Editing a minibinder against a Rhodobacterales lipoprotein

The binder covers a surface made of an exposed strand, a neighbouring stretch rich in arginine, and a glycine-containing loop at the end of a helix. This surface belongs to a putative lipoprotein from Rhodobacterales, whose sequence here may represent only one domain.

Target: MISPSPRAATLLALLLAACAPGDDGAGRIAPFADRLEIARDPEGRCLGRTISPALIETVTEQVIVAPAEIGPDGAQLRPATFRTVTEQRIVRERRETEFEAICPEALTVEFVTNLQRALQARGALTGPADAAYDTRTQAAVQAFQSEIGGPDSPVLARTTAVRLGLVALRQSEIDILDETAR

Starting binder, 94 residues: ETFEEFLEKKLEELLEKVDPDDFTYDSAMDYLLSHYEELLKFLKKNGGDVDFDEENNDIVMTEKQLDDFYDDFEATFERMRRRRGLRRRRRRRQ

In silico complex, binder last:
Amino acid sequence: MISPSPRAATLLALLLAACAPGDDGAGRIAPFADRLEIARDPEGRCLGRTISPALIETVTEQVIVAPAEIGPDGAQLRPATFRTVTEQRIVRERRETEFEAICPEALTVEFVTNLQRALQARGALTGPADAAYDTRTQAAVQAFQSEIGGPDSPVLARTTAVRLGLVALRQSEIDILDETAR
Amino acid sequence: ETFEEFLEKKLEELLEKVDPDDFTYDSAMDYLLSHYEELLKFLKKNGGDVDFDEENNDIVMTEKQLDDFYDDFEATFERMRRRRGLRRRRRRRQ
Repeated sequence: MISPSPRAATLLALLLAACAPGDDGAGRIAPFADRLEIARDPEGRCLGRTISPALIETVTEQVIVAPAEIGPDGAQLRPATFRTVTEQRIVRERRETEFEAICPEALTVEFVTNLQRALQARGALTGPADAAYDTRTQAAVQAFQSEIGGPDSPVLARTTAVRLGLVALRQSEIDILDETAR
Repeated sequence: ETFEEFLEKKLEELLEKVDPDDFTYDSAMDYLLSHYEELLKFLKKNGGDVDFDEENNDIVMTEKQLDDFYDDFEATFERMRRRRGLRRRRRRRQ
């Protein structure tokens, strides 16, 4: 089916030298990491989403059901009758906001173990570093990200991963830090 | 922690994350609402029972609750905007 070729072996060696030895040697993907909602943009970046809920107003109105009954002399014979009607209107529409996320293929057993240990060290995760991106880990990621000003999502943001020491900074990010450190 | 302090914290978080031109009324409201679980805790404390539609994740309020919410948000946003405006004017050397 697949024949080995010298070029395939050469490409593997080059990938190992790039510290991304992953195409045929990548670690297994962590349990439950494939259930995360992560999209891709046309440039191949992975994106998570947060949702801003709608704000809805409940409005209560009285509607006339029967008008007042007026006699021949102009006297009111019977008052108007009313019915209460409740309706809702959208004051602010629901919105979705995107953020750059760690891609699912990077969420290996090894990576998620390190994530869990980093969260444990900060008191953000209880329980073992068992390499599962389960509900407990998702909740811890969400709470930690929200606390440090990141997205309120169980999906790990790249900025959070950098903050936790799990991924390297890009050159553009290094340039920003050098400017602020001056 | 009071509702005003919570609002200031959230808007200050956004100020630190975005370019100055991206700190707008709309983006600040979106940021606040994206943290709705925390927000609901304070709204329920301050205004009694705010309703939350768990099926759609929508926040449902009476007219009075909305008025109070917007009043508090707008006061806080204007305070933060004035502080940033002062920093921008000093930086530009008016």

All structures and binding effects described here are computed, and none has been measured. Every edit is to the binder, and each variant is compared with the working design, the best so far, which is initially the starting binder.

1. With D to N at position 30 and L to A at position 33, predicted affinity decreases sharply. Both sit in the binder's second helix, where D30 forms salt bridges with target R92 and R95, and L33 rests against target S52 and L55. The edits remove a charge and shrink a hydrophobic side chain, but the variant cannot be placed reliably, so its contacts are unknown.

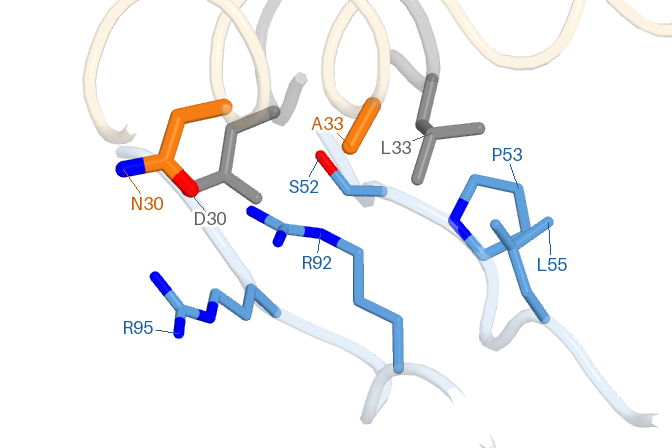
Binder edits D30N and L33A, overlaid on the earlier pose near target S52, L55, R92 and R95, with old side chains gray, new ones orange and target residues blue. Only one of the repeated predictions is pictured each time, with dashes for its possible hydrogen bonds; the discussion ignores those that don't recur across predictions.

2. D to P at position 30, V to W at position 60 and E to D at position 63 are predicted to be very damaging. Proline may distort the helix facing the target's arginines, while tryptophan adds bulk where binder V60 meets target I56. No dependable pose emerges to test either explanation.

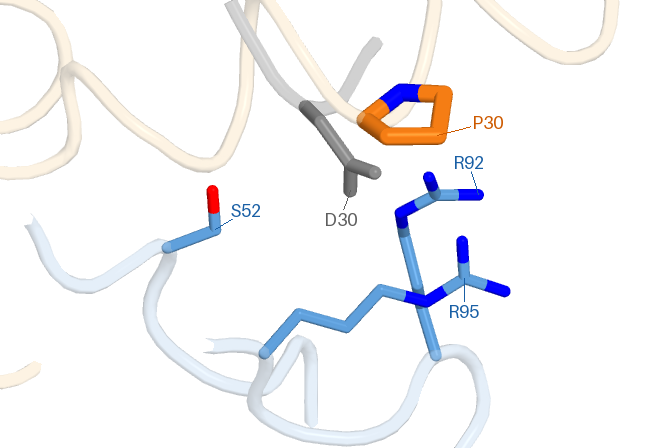
D30P, overlaid on the earlier pose near target S52, R92 and R95.

3. For D to N at position 30 with H to Q at position 35, the predicted effect is negative. Binder H35, in a loop, touches target S146 and D152 and hydrogen bonds to the G150 backbone. Glutamine may fit there less well than the flat ring, though the pose is uncertain and neither edit is isolated.

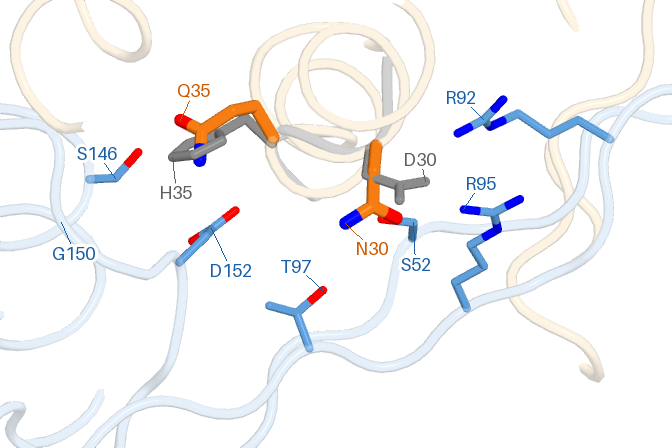
D30N and H35Q, overlaid on the earlier pose near target R92, R95, S146 and D152.

4. L to F at position 33 and M to T at position 61 decrease predicted affinity. Phenylalanine may be awkward in leucine's space beside target L55. Binder M61 pairs with target I56 and T58 through its backbone, which threonine could also do. Without a trustworthy pose, the cause stays open.

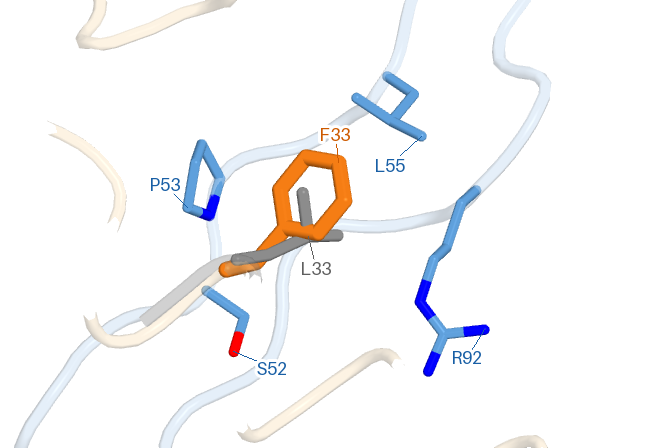
L33F, overlaid on the earlier pose near target S52, P53 and L55.

5. D to N at position 26 and S to V at position 34 have a strongly negative predicted effect. Asparagine cannot replace binder D26's salt bridges to target R92 and R95. Valine may also crowd a site where serine only grazes target T50 to S52. The variant's placement is unresolved.

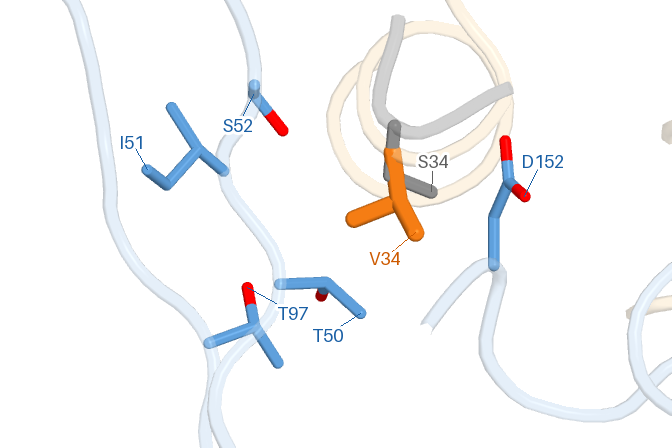
S34V, overlaid on the earlier pose near target T50, I51 and S52.

6. After H to Q at position 35, E to D at position 63 and L to Q at position 66, predicted affinity falls steeply. Binder L66, in the fourth helix, covers target L55, E57 and V91, a largely hydrophobic patch that probably suits glutamine poorly. D63 keeps a negative charge where E63 lies near target E57. The new contacts are uncertain.

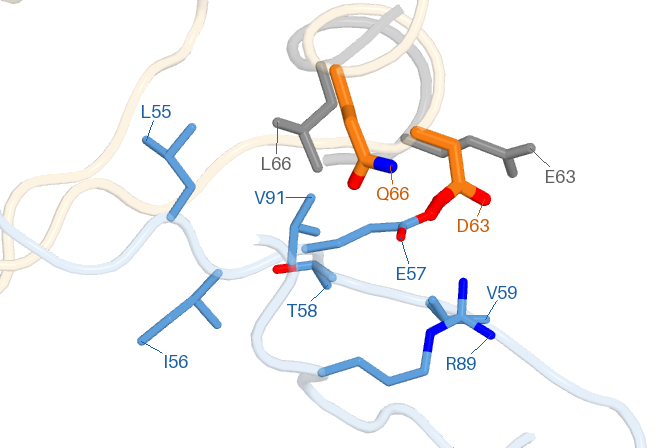
L66Q and E63D with target L55, E57 and V91.

7. D to V at position 26 plus S to N at position 34 is predicted to be highly damaging, and yields no reliable pose. Again the binder gives up an acid facing target R92 and R95 and enlarges a small neighbour of the target strand. Either could be responsible.

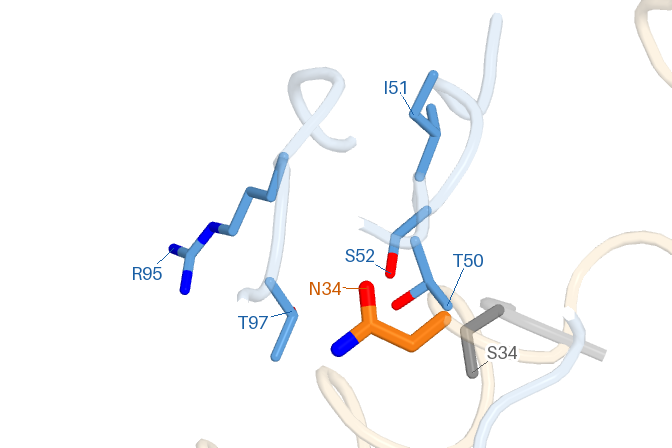
S34N, overlaid on the earlier pose near target T50, I51 and S52.

8. L to M at position 33, Y to L at position 36 and I to L at position 59 lower predicted affinity. Binder M33 reaches target P53 and R92 but leaves L55. L36 still touches target P53, whereas L59 no longer does, although it preserves the strand pairing. Binder D26 loses both salt bridges, suggesting that even conservative hydrophobic swaps can unsettle nearby polar contacts.

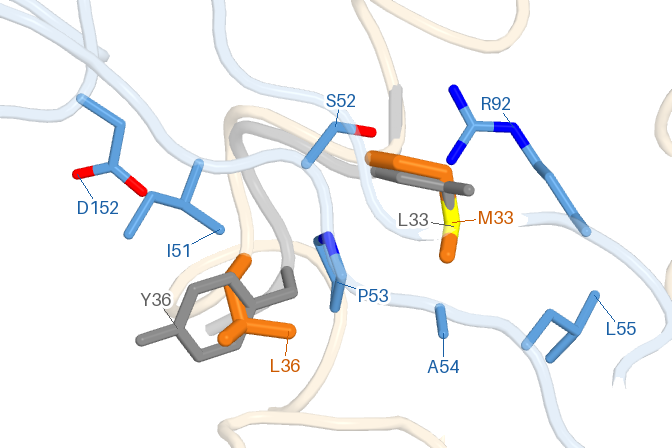
L33M and Y36L with target S52, P53, L55 and R92.

9. The predicted effect of M to N at position 61 and E to V at position 63 is strongly negative. Valine removes a like charge beside target E57, but asparagine favors strands less than methionine and might weaken the binder's pairing with target I56 and T58. The pose is too doubtful to tell.

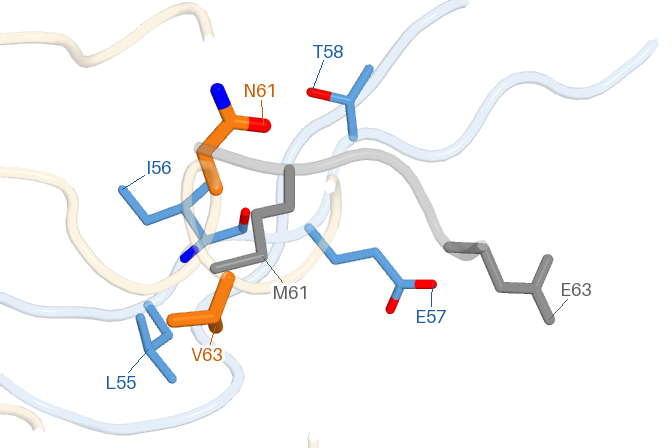
M61N and E63V, overlaid on the earlier pose near target I56, E57 and T58.

10. With K to Y at position 17 and D to N at position 30, predicted affinity increases greatly. In the binder's first helix, K17 reaches only target G149. Y17 spreads across target I148 to P151 and T159, and hydrogen bonds to T160. Glycines leave backbone exposed, which plausibly suits a flat ring. N30 trades its salt bridges for a hydrogen bond to target R92. Since that edit also appears in two unfavorable variants, tyrosine is the likelier contributor, though it is not tested alone. This becomes the working design.

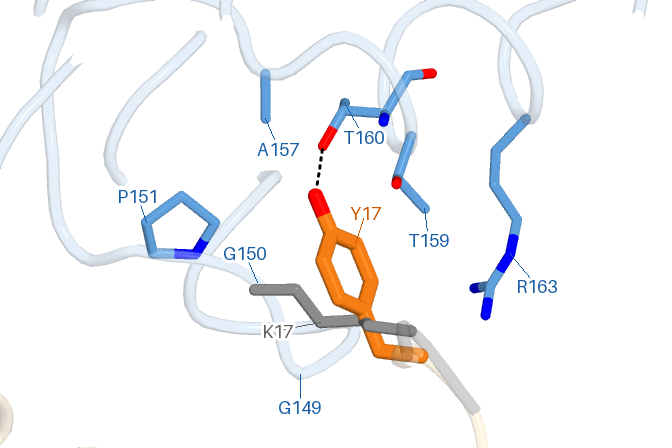
K17Y, with the old binder overlaid on the new pose, near target G149, P151, T159 and T160.

11. Y to W at position 31 and D to E at position 58 are predicted to be damaging. In the second helix, the larger ring moves from target G149 to G150 and P151, while binder Y17 loses contact with target I148 and G149. The two rings may compete for this loop. Binder E58 keeps contact with target I56 but loses aspartate's hydrogen bond to A54.

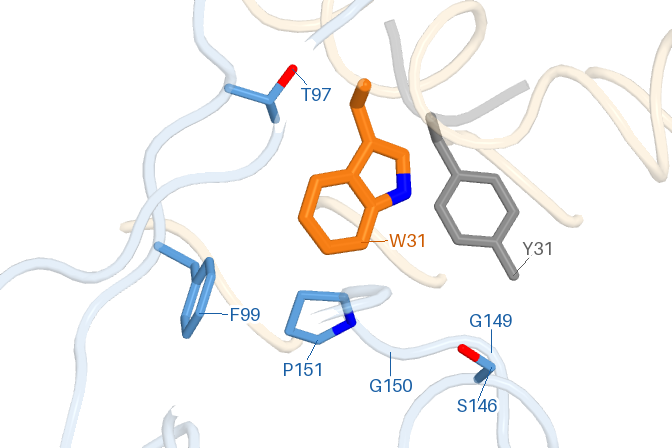
Y31W with target G149, G150 and P151.

12. L to Y at position 14, N to A at position 56 and D to A at position 58 are predicted to be advantageous. Binder Y14, like leucine, only brushes target G149. The alanines give up hydrogen bonds to target R94 and A54, but between them binder N57 gains backbone pairing with target A54 and contacts with P53 and R94. Smaller neighbours may let the strand settle. All three edits enter the working design.

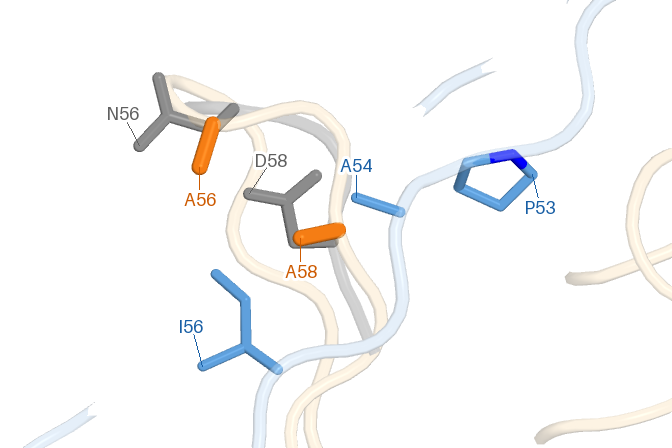
D58A and N56A with target P53, A54 and I56.

13. Y to K at position 17 with H to Q at position 35 greatly decreases predicted affinity. The binder loses two rings that contact the target loop around G150, along with histidine's particular fit against target S146. That could explain the result, but the variant has no well-defined placement.

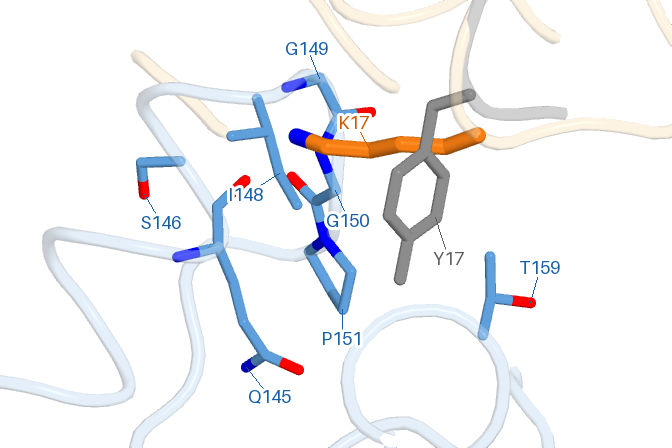
Y17K, overlaid on the earlier pose near target I148, G149, P151 and T159.

14. For E to K at position 13, H to M at position 35 and M to Q at position 61, the predicted effect is severely negative. Binder E13 is peripheral, and M61 binds through its backbone. Methionine cannot reproduce the side-chain hydrogen bonding of H35 near target S146 and G150, a plausible cost that the uncertain pose cannot confirm.

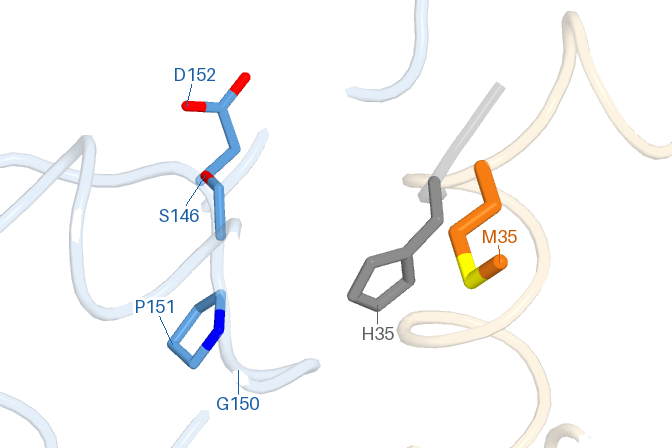
H35M with target S146, G150 and D152.

15. Predicted affinity drops sharply with Y to W at position 17 and I to A at position 59. Tryptophan lacks tyrosine's hydroxyl, a likely partner for target T160, and alanine is probably too small to cover target P53 and L55 as binder I59 does. No credible pose separates these possibilities.

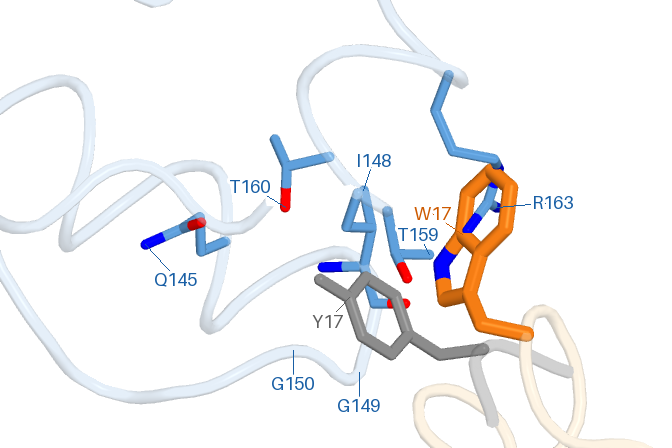
Y17W, overlaid on the earlier pose near target G149, T159 and T160.

16. Y to K at position 17 and N to G at position 57 are predicted to be very damaging. Binder K17 makes just a hydrogen bond to the target G149 backbone, in place of tyrosine's broad coverage. G57 keeps its pairing with target A54 but loses contact with P53 and R94. Both losses probably matter.

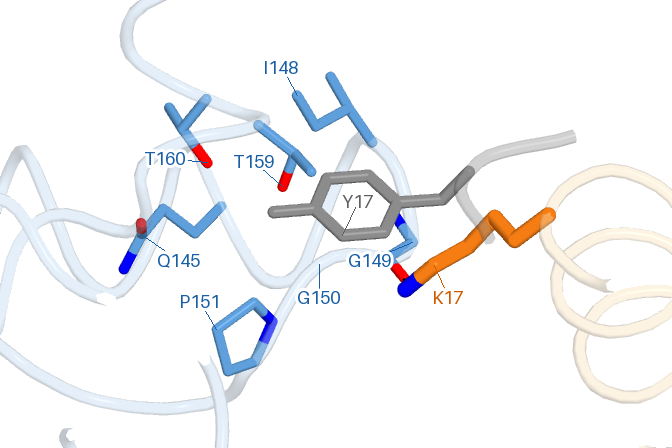
Y17K with target G149, P151, T159 and T160.

17. E to A at position 13 and E to K at position 63 increase predicted affinity. Binder A13 remains marginal, near target E147. K63 lies against target E57, ending the like-charge pairing without forming a salt bridge, and binder Y31 gains a hydrogen bond to the target G150 backbone. Reduced repulsion may contribute, although valine at 63 does not rescue variant 9. Both edits join the working design.

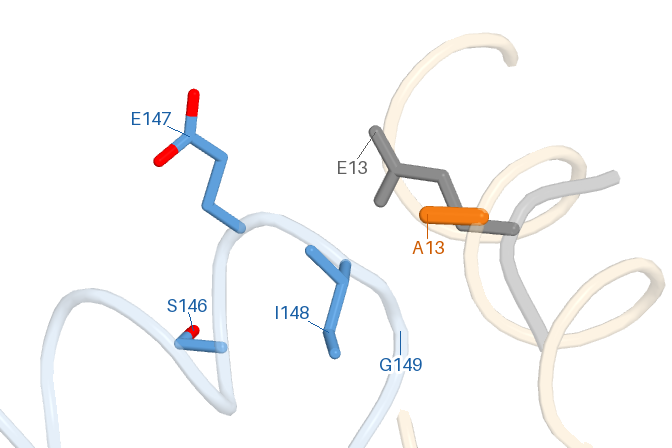
E13A with target S146, E147, I148 and G149.

18. Y to W at position 31 and Y to W at position 70 have a negative predicted effect. Binder W31 reaches target T97, F99 and P151 but loses tyrosine's hydrogen bonds to the S146 and G150 backbone, gaining one to G149. As in variant 11, binder Y17 lifts away from target I148 and G149. In the fourth helix, W70 only skims target L55, which tyrosine covers.

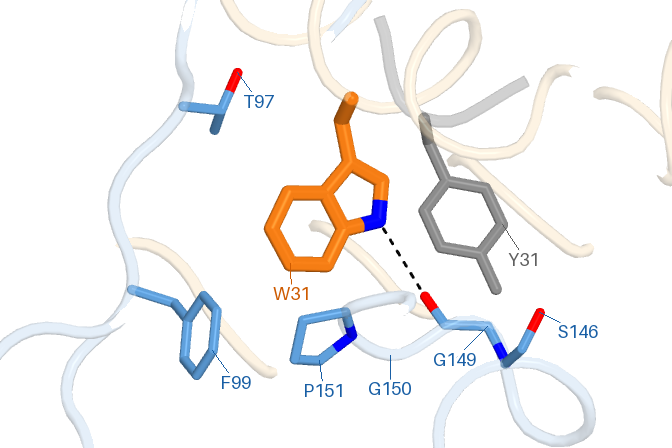
Y31W with target T97, F99, G150 and P151.

The best design overall is variant 17, carrying E13A, L14Y, K17Y, D30N, N56A, D58A and E63K. Its interface is modelled with confidence, and its predicted affinity is far above that of the starting binder.

Final binder: ETFEEFLEKKLEAYLEYVDPDDFTYDSAMNYLLSHYEELLKFLKKNGGDVDFDEEANAIVMTKKQLDDFYDDFEATFERMRRRRGLRRRRRRRQ

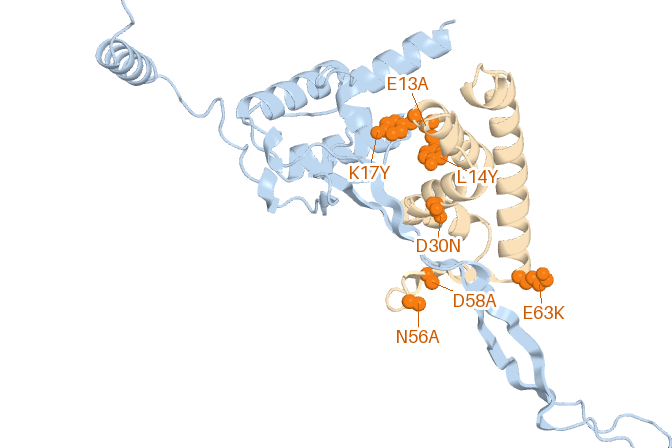
The final complex, with the target pale blue, the binder pale orange and side chains that differ from the start as orange spheres.

Because every variant combines edits, preferences at single positions remain inferences. The predictions favor a binder whose residues 57 to 61 pair with the target strand from A54 to T58, with small alanines at 56 and 58 and asparagine at 57. They favor hydrophobic cover for target P53 and L55 from binder L33, Y36, I59, L66 and Y70. Target R92 and R95 suit an aspartate at binder position 26, while neutral asparagine serves at 30, and lysine at 63 suits target E57. Around the target's glycine loop, they favor tyrosines at binder positions 17 and 31 and histidine at 35, all combining flat rings with hydrogen bonding. They argue against tryptophan at 17 or 31, proline in the second helix, enlarging S34, and making the binder's hydrophobic contacts smaller or more polar.